A review of minibinder variants against a DUF2087 domain-containing protein

The target is a DUF2087 domain-containing protein, modelled with this sequence: MDVEQNGAVAPDNAWKQVVASLADAGRLEVLARVVTEGPAEAVLSTDERRRLGPLLAAGVIVRDDGGFLRAAPERFAALLATAPTPRPTGPERFLVDGRLLRSPKRLRDRELVVRFLAAQVLPLEEPVTELTLTKRLAARAADPVSLRRAMVDAGLVHRTRDGAEYWRTVVTEFDDV

The starting design is a 69-residue minibinder with two helices: MSEKELRRLYLRVLGRGAVAAIDFHVAAETEDEDDPENHERYYALYKKAEALLEELMALFEEVQRRRRQ

Predicted complex (target, then binder):
Amino acid sequence: MDVEQNGAVAPDNAWKQVVASLADAGRLEVLARVVTEGPAEAVLSTDERRRLGPLLAAGVIVRDDGGFLRAAPERFAALLATAPTPRPTGPERFLVDGRLLRSPKRLRDRELVVRFLAAQVLPLEEPVTELTLTKRLAARAADPVSLRRAMVDAGLVHRTRDGAEYWRTVVTEFDDV
Amino acid sequence: MSEKELRRLYLRVLGRGAVAAIDFHVAAETEDEDDPENHERYYALYKKAEALLEELMALFEEVQRRRRQ
């Protein structure tokens, strides 16, 4: 019994068959001819017909009505569509429905998320009140007050001594260029 | 672009796609969302396969357009 049958993200054998069908220069040449010419199967040489078999079995080439051959690039789209769509790799991986529910454990990850959220809520050089900033952060975090403090402590967000205004002057990797 | 050049480009994109498909599916068999470096690699391979598929589809459509003329 192989691992792919036990509920993990395991590709079926279809992708292996597709890749194997293309792992030959002669089969690639036949595929290229089919892509550019769309020939009837009858006009292929004996060698080309022999090479056609694995391409048909993999679904990379299909037979049309009338004995003509067509490349089927939709086969590749179908294989990709069955693969699990990965979660984003950036700070979004720490968010649930766009909200930070828990602070990441590692400092690097906390700093990454703080920069990401600061860029989302506070445009460069736009002062806002503490209430406004906290309200924007509440839409994106379970603990908006702690997040606001973290932004100030990180030097991303500045404030007046009386807390009347908050603003950001530090460009992050998440700002538009 | 000549037919010969278009055929050669299609084969090149397809070859890159085959390598990307191998790398992607091997990564999927060992994918671990709790390991950020592993997940980042899987994500990168997925996006590469997606981009190559888009390029391949565009080339296929161009070839079909030329055959109708």

The site combines a largely nonpolar helical surface, including target W15, V19, V35, P73, F76 and L80, with a proline-rich loop running from A83 to T89. The structures and binding effects described here, however plausible, are computed and have not been measured. Each mutant is compared with the parent sequence, meaning the best design up to that point.

The predicted consequence of F60D, in the binder's second helix, is strengthened binding. The phenylalanine rests against target A71 and P73, while the smaller aspartate touches only P73. Elsewhere, binder L56 reaches target P73 and binder R67 gains hydrogen bonds to the backbone of target V34 and V35, although binder R7 loses its salt bridge to target E29. Removing the ring may let this end of the helix settle more comfortably. F60D is carried forward.

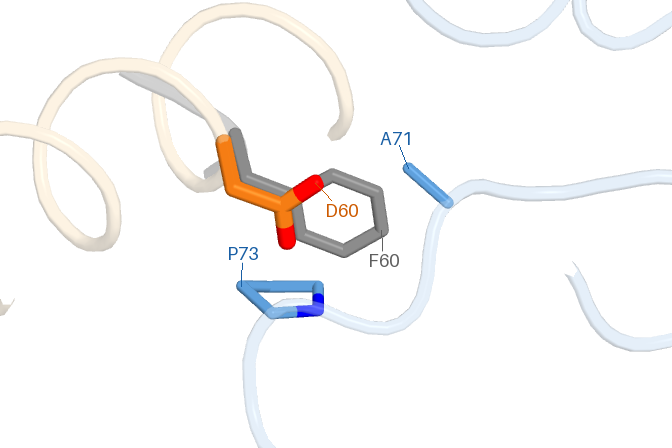
Binder edit F60D is shown with the old side chain in gray, the new one in orange, and target A71 and P73 in blue. In every panel, a dashed line is a polar contact in that particular model; a bond that most other predictions lack is treated as absent in the text.

In simulations of the complex, the R67N mutant is predicted to bind about as favorably as the parent sequence. Near the end of the second helix, the arginine hydrogen-bonds to the backbone of target V34 and V35, whereas the shorter asparagine finds no lasting partner. Those bonds therefore seem to contribute little. The binder keeps R67.

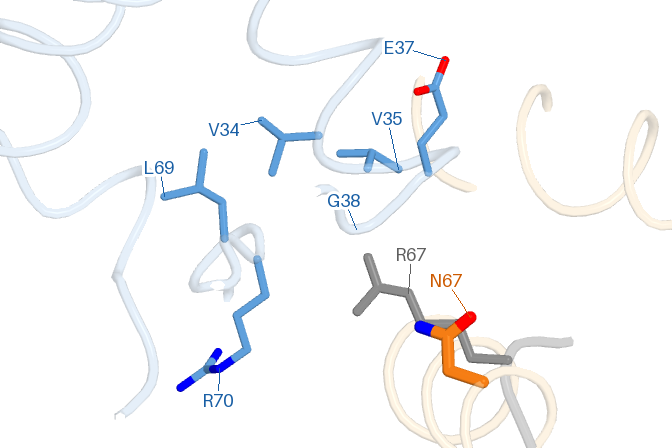
Binder edit R67N is shown with target V34, V35, E37 and G38.

Mutant A18L, in the first helix, is predicted to preserve affinity. The alanine only grazes target V19 and L22, and leucine makes fuller contact with L22. Meanwhile, binder R67 shifts its hydrogen bonding from the backbone of target V34 and V35 to that of G38. The added nonpolar contact brings no net benefit, and A18 stays.

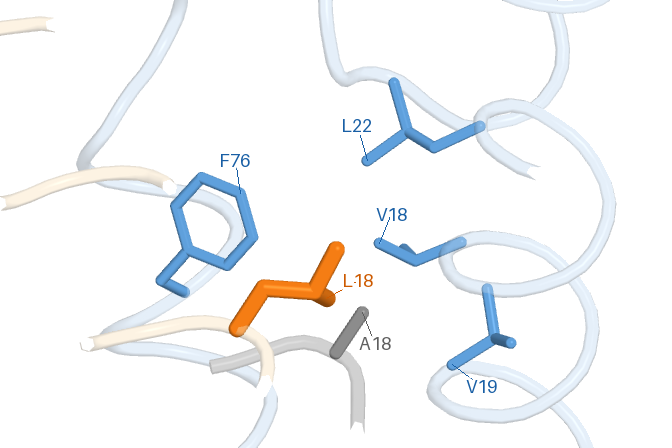
Binder edit A18L is shown with target V18, V19, L22 and F76.

The modelled consequence of H25Y, further along the first helix, is preserved binding. Both rings lie against target W15, and the tyrosine adds a hydrogen bond to the backbone of target L79. That bond may do little more than replace one to water. The edit is not kept.

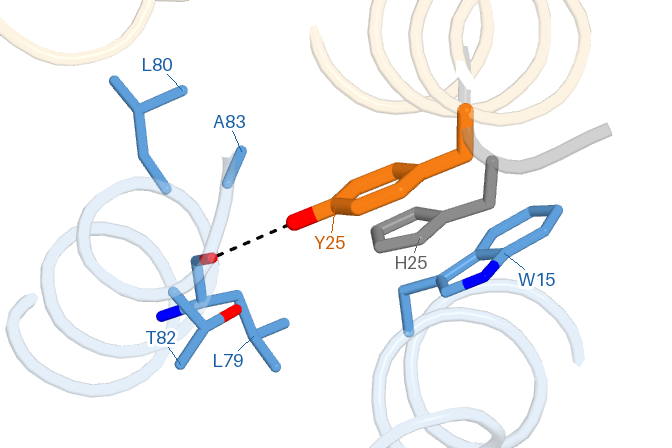
Binder edit H25Y is shown with target W15, L79, L80 and A83.

In simulations, the D60W mutant is predicted to bind far less favorably than the parent sequence. The aspartate sits against target P73, but with tryptophan the binder cannot be placed reliably, so there are no new contacts to interpret. Since phenylalanine also fares worse than aspartate, a bulky ring probably fits poorly here. The binder retains D60.

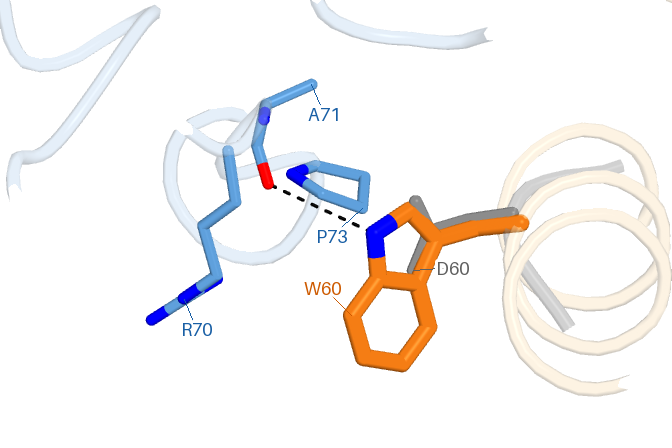
Binder edit D60W is shown with target R70, A71 and P73.

Mutant D60R is predicted to lower affinity sharply. The short acid touching target P73 becomes a long, positively charged side chain, and again the modelled complex is too uncertain to read. Size could explain why arginine, tryptophan and phenylalanine all trail aspartate, and repulsion from nearby target R70 may add to arginine's cost. D60 stays.

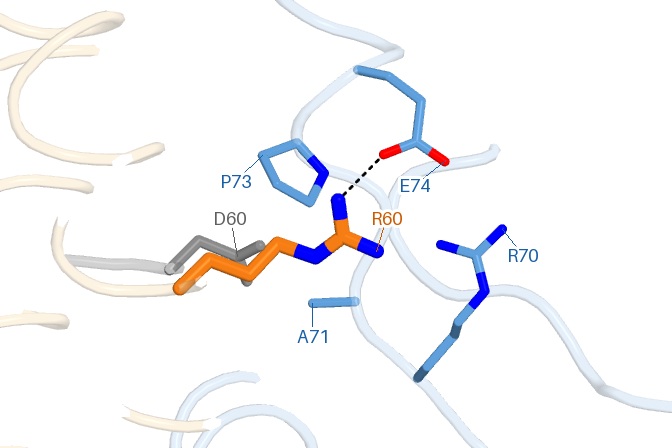
Binder edit D60R is shown with target R70, A71, P73 and E74.

The computed result of V63L, late in the second helix, is essentially unchanged binding. The valine touches target V35, while the leucine holds no consistent contact. Binder D60 gains a salt bridge to target R70 as binder R67 loses its bonds to the backbone of target V34 and V35. These changes may offset one another, and the edit is set aside.

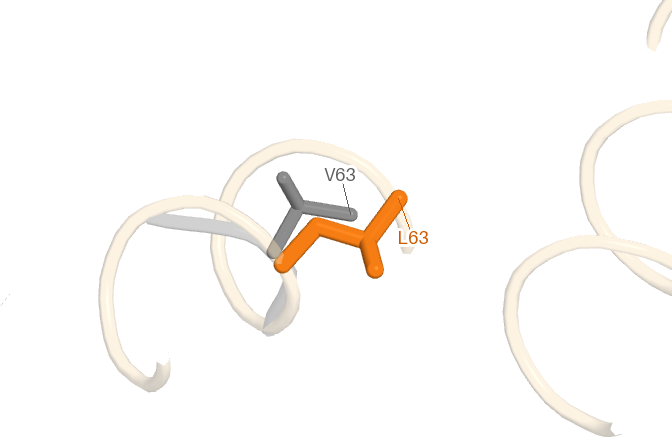
Binder edit V63L is shown with the old binder laid onto the new pose and no target residue near enough to draw.

In complex with the target, the A21F mutant is predicted to bind more favorably than the parent sequence. This first-helix alanine has no persistent contact with the target, but phenylalanine reaches target F76 and L79. The likely benefit is that the ring covers nonpolar surface beyond the reach of a methyl group. A21F joins F60D in the parent sequence.

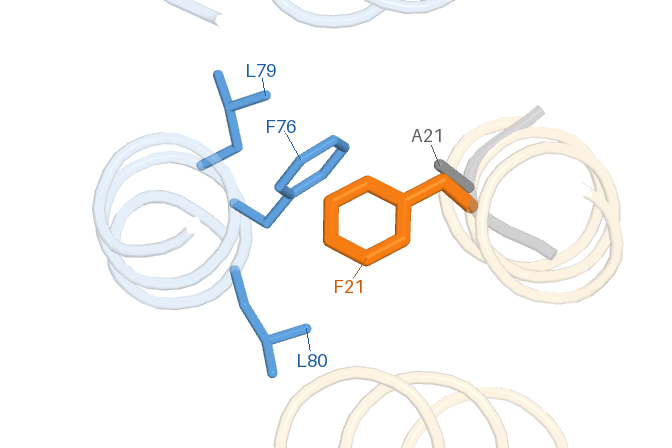
Binder edit A21F is shown with target F76, L79 and L80.

Mutant P36E, at the start of the second helix, is modelled as affinity-preserving. The proline leans on target R106, whereas the glutamate lies close to the like charge of target D109. Neither the lost contact nor the possible repulsion carries a clear cost, perhaps because water screens this edge of the site. The binder keeps P36.

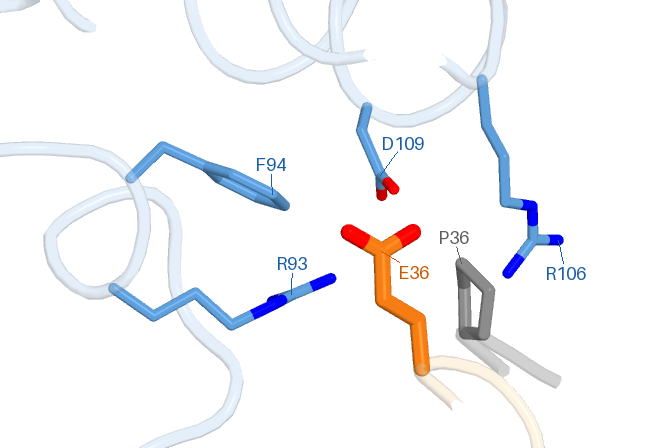
Binder edit P36E is shown with target R93, F94, R106 and D109.

The expected consequence of I22F, in the first helix, is preserved binding. Phenylalanine meets target W15 and V19 just as isoleucine does, while binder E50 loses contact with target L80. The larger side chain finds no additional partner, and the edit is not adopted.

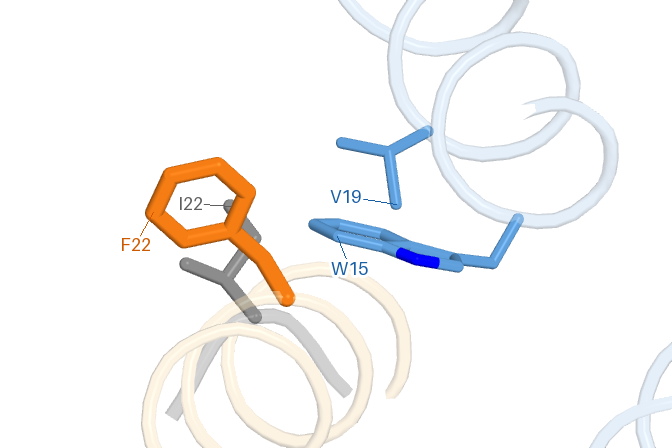
Binder edit I22F is shown with target W15 and V19.

From the simulations, the I22V mutant is expected to bind about as well as the parent sequence. Valine still reaches target W15 and V19. Binder H39 gains contact with target T89, and binder R67 loses its bond to the backbone of target V34. With three nonpolar residues performing alike, exact size seems unimportant here, and I22 stays.

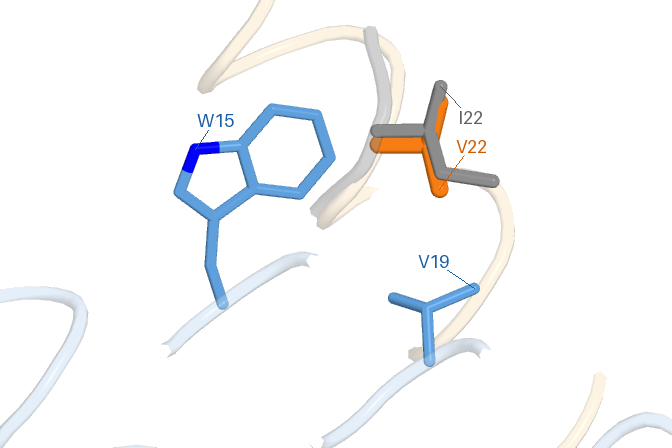
Binder edit I22V is shown with target W15 and V19.

Mutant P36Y is predicted to leave affinity about where it is. The proline's contact with target R106 gives way to a tyrosine that only brushes target R106 and D109. Together with the glutamate result, this suggests that little depends on this side chain. The parent sequence is unchanged.

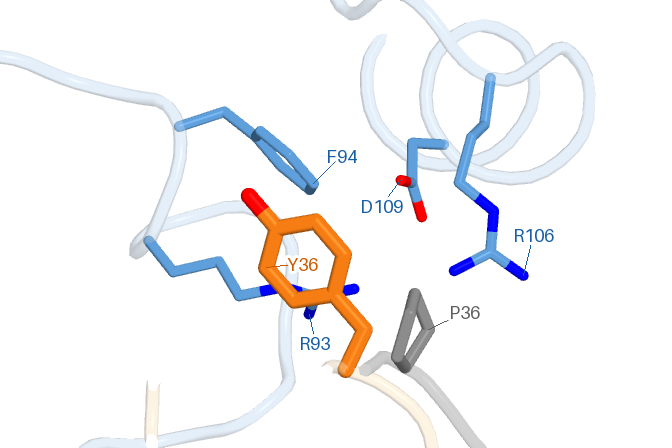
Binder edit P36Y is shown with target R93, F94, R106 and D109.

The predicted consequence of L56A, in the second helix, is greatly strengthened binding. Leucine contacts target P73 and F76, and alanine keeps only P73, so the local contacts do not explain the gain. The first helix, however, changes partners. Binder R7 gains a hydrogen bond to the backbone of target V35, binder Y10 reaches target P73, and binder L11 reaches target V35. In exchange, binder R7, L11 and L14 leave target A32, L28 and L22, respectively. The smaller side chain plausibly lets the binder seat itself better around target V35 and P73. L56A is carried forward.

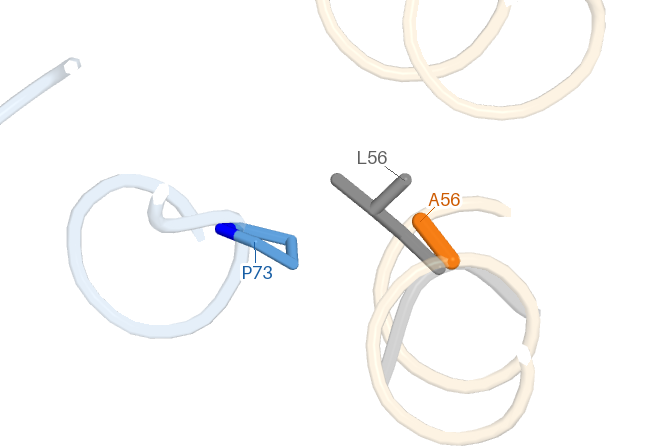
Binder edit L56A is shown beside target P73, with the old binder laid onto the new pose.

In complex with the target, the Q64R mutant is computed to bind about as favorably as the parent sequence. The glutamine, late in the second helix, lies against target R70. Arginine keeps that contact while bringing two positive charges together, which solvent exposure may make tolerable. The binder retains Q64.

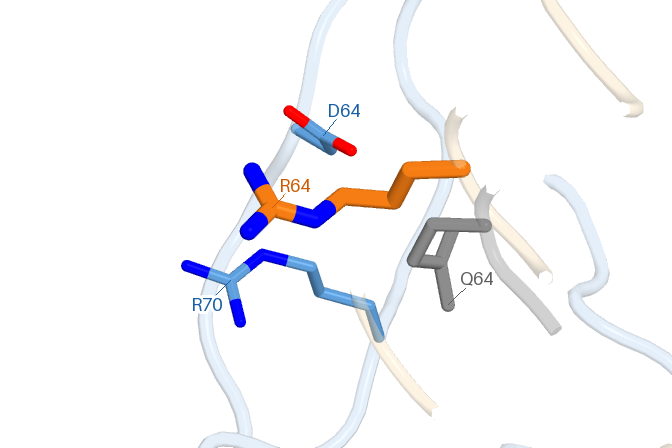
Binder edit Q64R is shown with target D64 and R70.

Mutant H25Y, now made on a parent sequence that includes A21F and L56A, is again computed to preserve affinity. Tyrosine keeps the histidine's contact with target W15, touches target A83 and hydrogen-bonds to the backbone of target L79. Binder F21 also reaches target V18. Against this, binder F24 and A49 lose target P86 and L80, respectively, and binder E29 loses its salt bridge to target K16. The gains and losses appear to balance, and H25 stays.

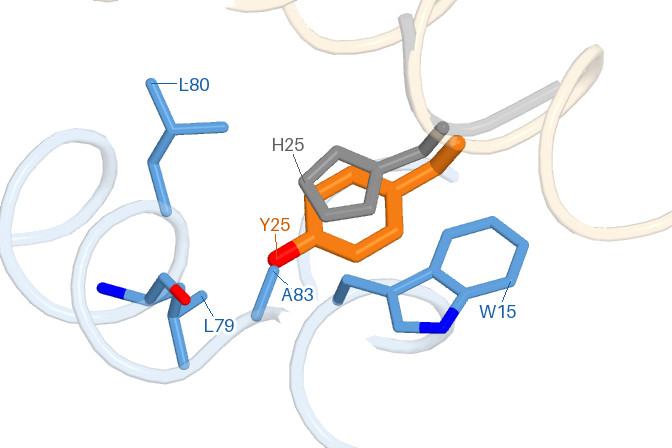
Binder edit H25Y is shown with target W15, L79, L80 and A83.

The modelled result of L53H, in the second helix, is preserved binding. Histidine lies against target F76 and A77 as leucine does, while binder L14 gains target L31 and binder F21 gains target V18 and V19. The more polar ring seems an adequate substitute without being an advantage, so the edit is not kept.

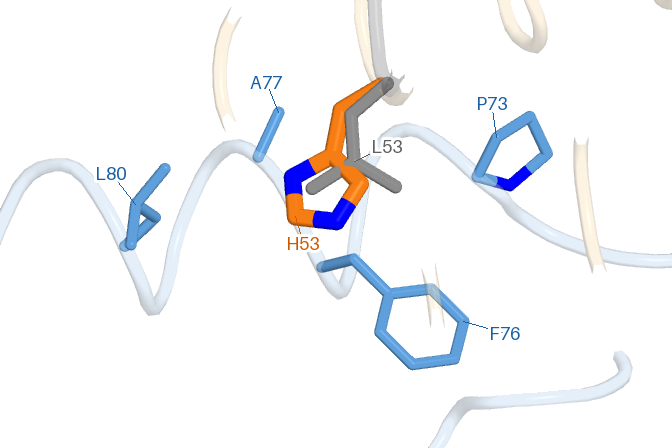
Binder edit L53H is shown with target P73, F76, A77 and L80.

The best design carries A21F, L56A and F60D, and is predicted to bind far more favorably than the start. Its sequence is: MSEKELRRLYLRVLGRGAVAFIDFHVAAETEDEDDPENHERYYALYKKAEALLEEAMALDEEVQRRRRQ

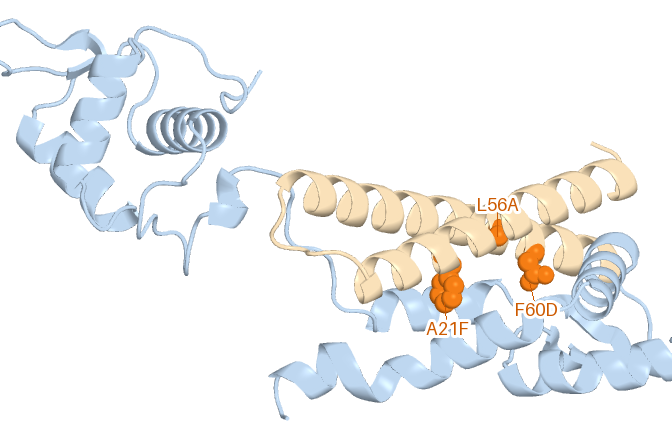
The whole final complex is shown with the target in pale blue, the binder in pale orange, and the side chains from A21F, L56A and F60D as orange spheres.

The predictions favor a binder that covers the target's nonpolar helical surface without crowding it. An aromatic side chain at binder position 21 suits target W15, F76 and L79. Around it, binder Y10 and L11 cover target V35, binder F24 and Y46 cover target L80, and binder H39, Y42 and Y43 follow the proline-rich loop, where binder E33 and D34 pair with target R87. These supporting roles rest on modelled contacts alone, since no edit tests them. Binder position 22 accepts valine, isoleucine or phenylalanine, position 25 histidine or tyrosine, and position 53 leucine or histidine, while the edits at 18, 36, 63, 64 and 67 make little difference. Near target P73 the predictions favor small side chains, with alanine at binder position 56 and aspartate at 60, which pairs with target R70 in the final model. They argue against leucine at 56, and against a large aromatic residue or arginine at 60.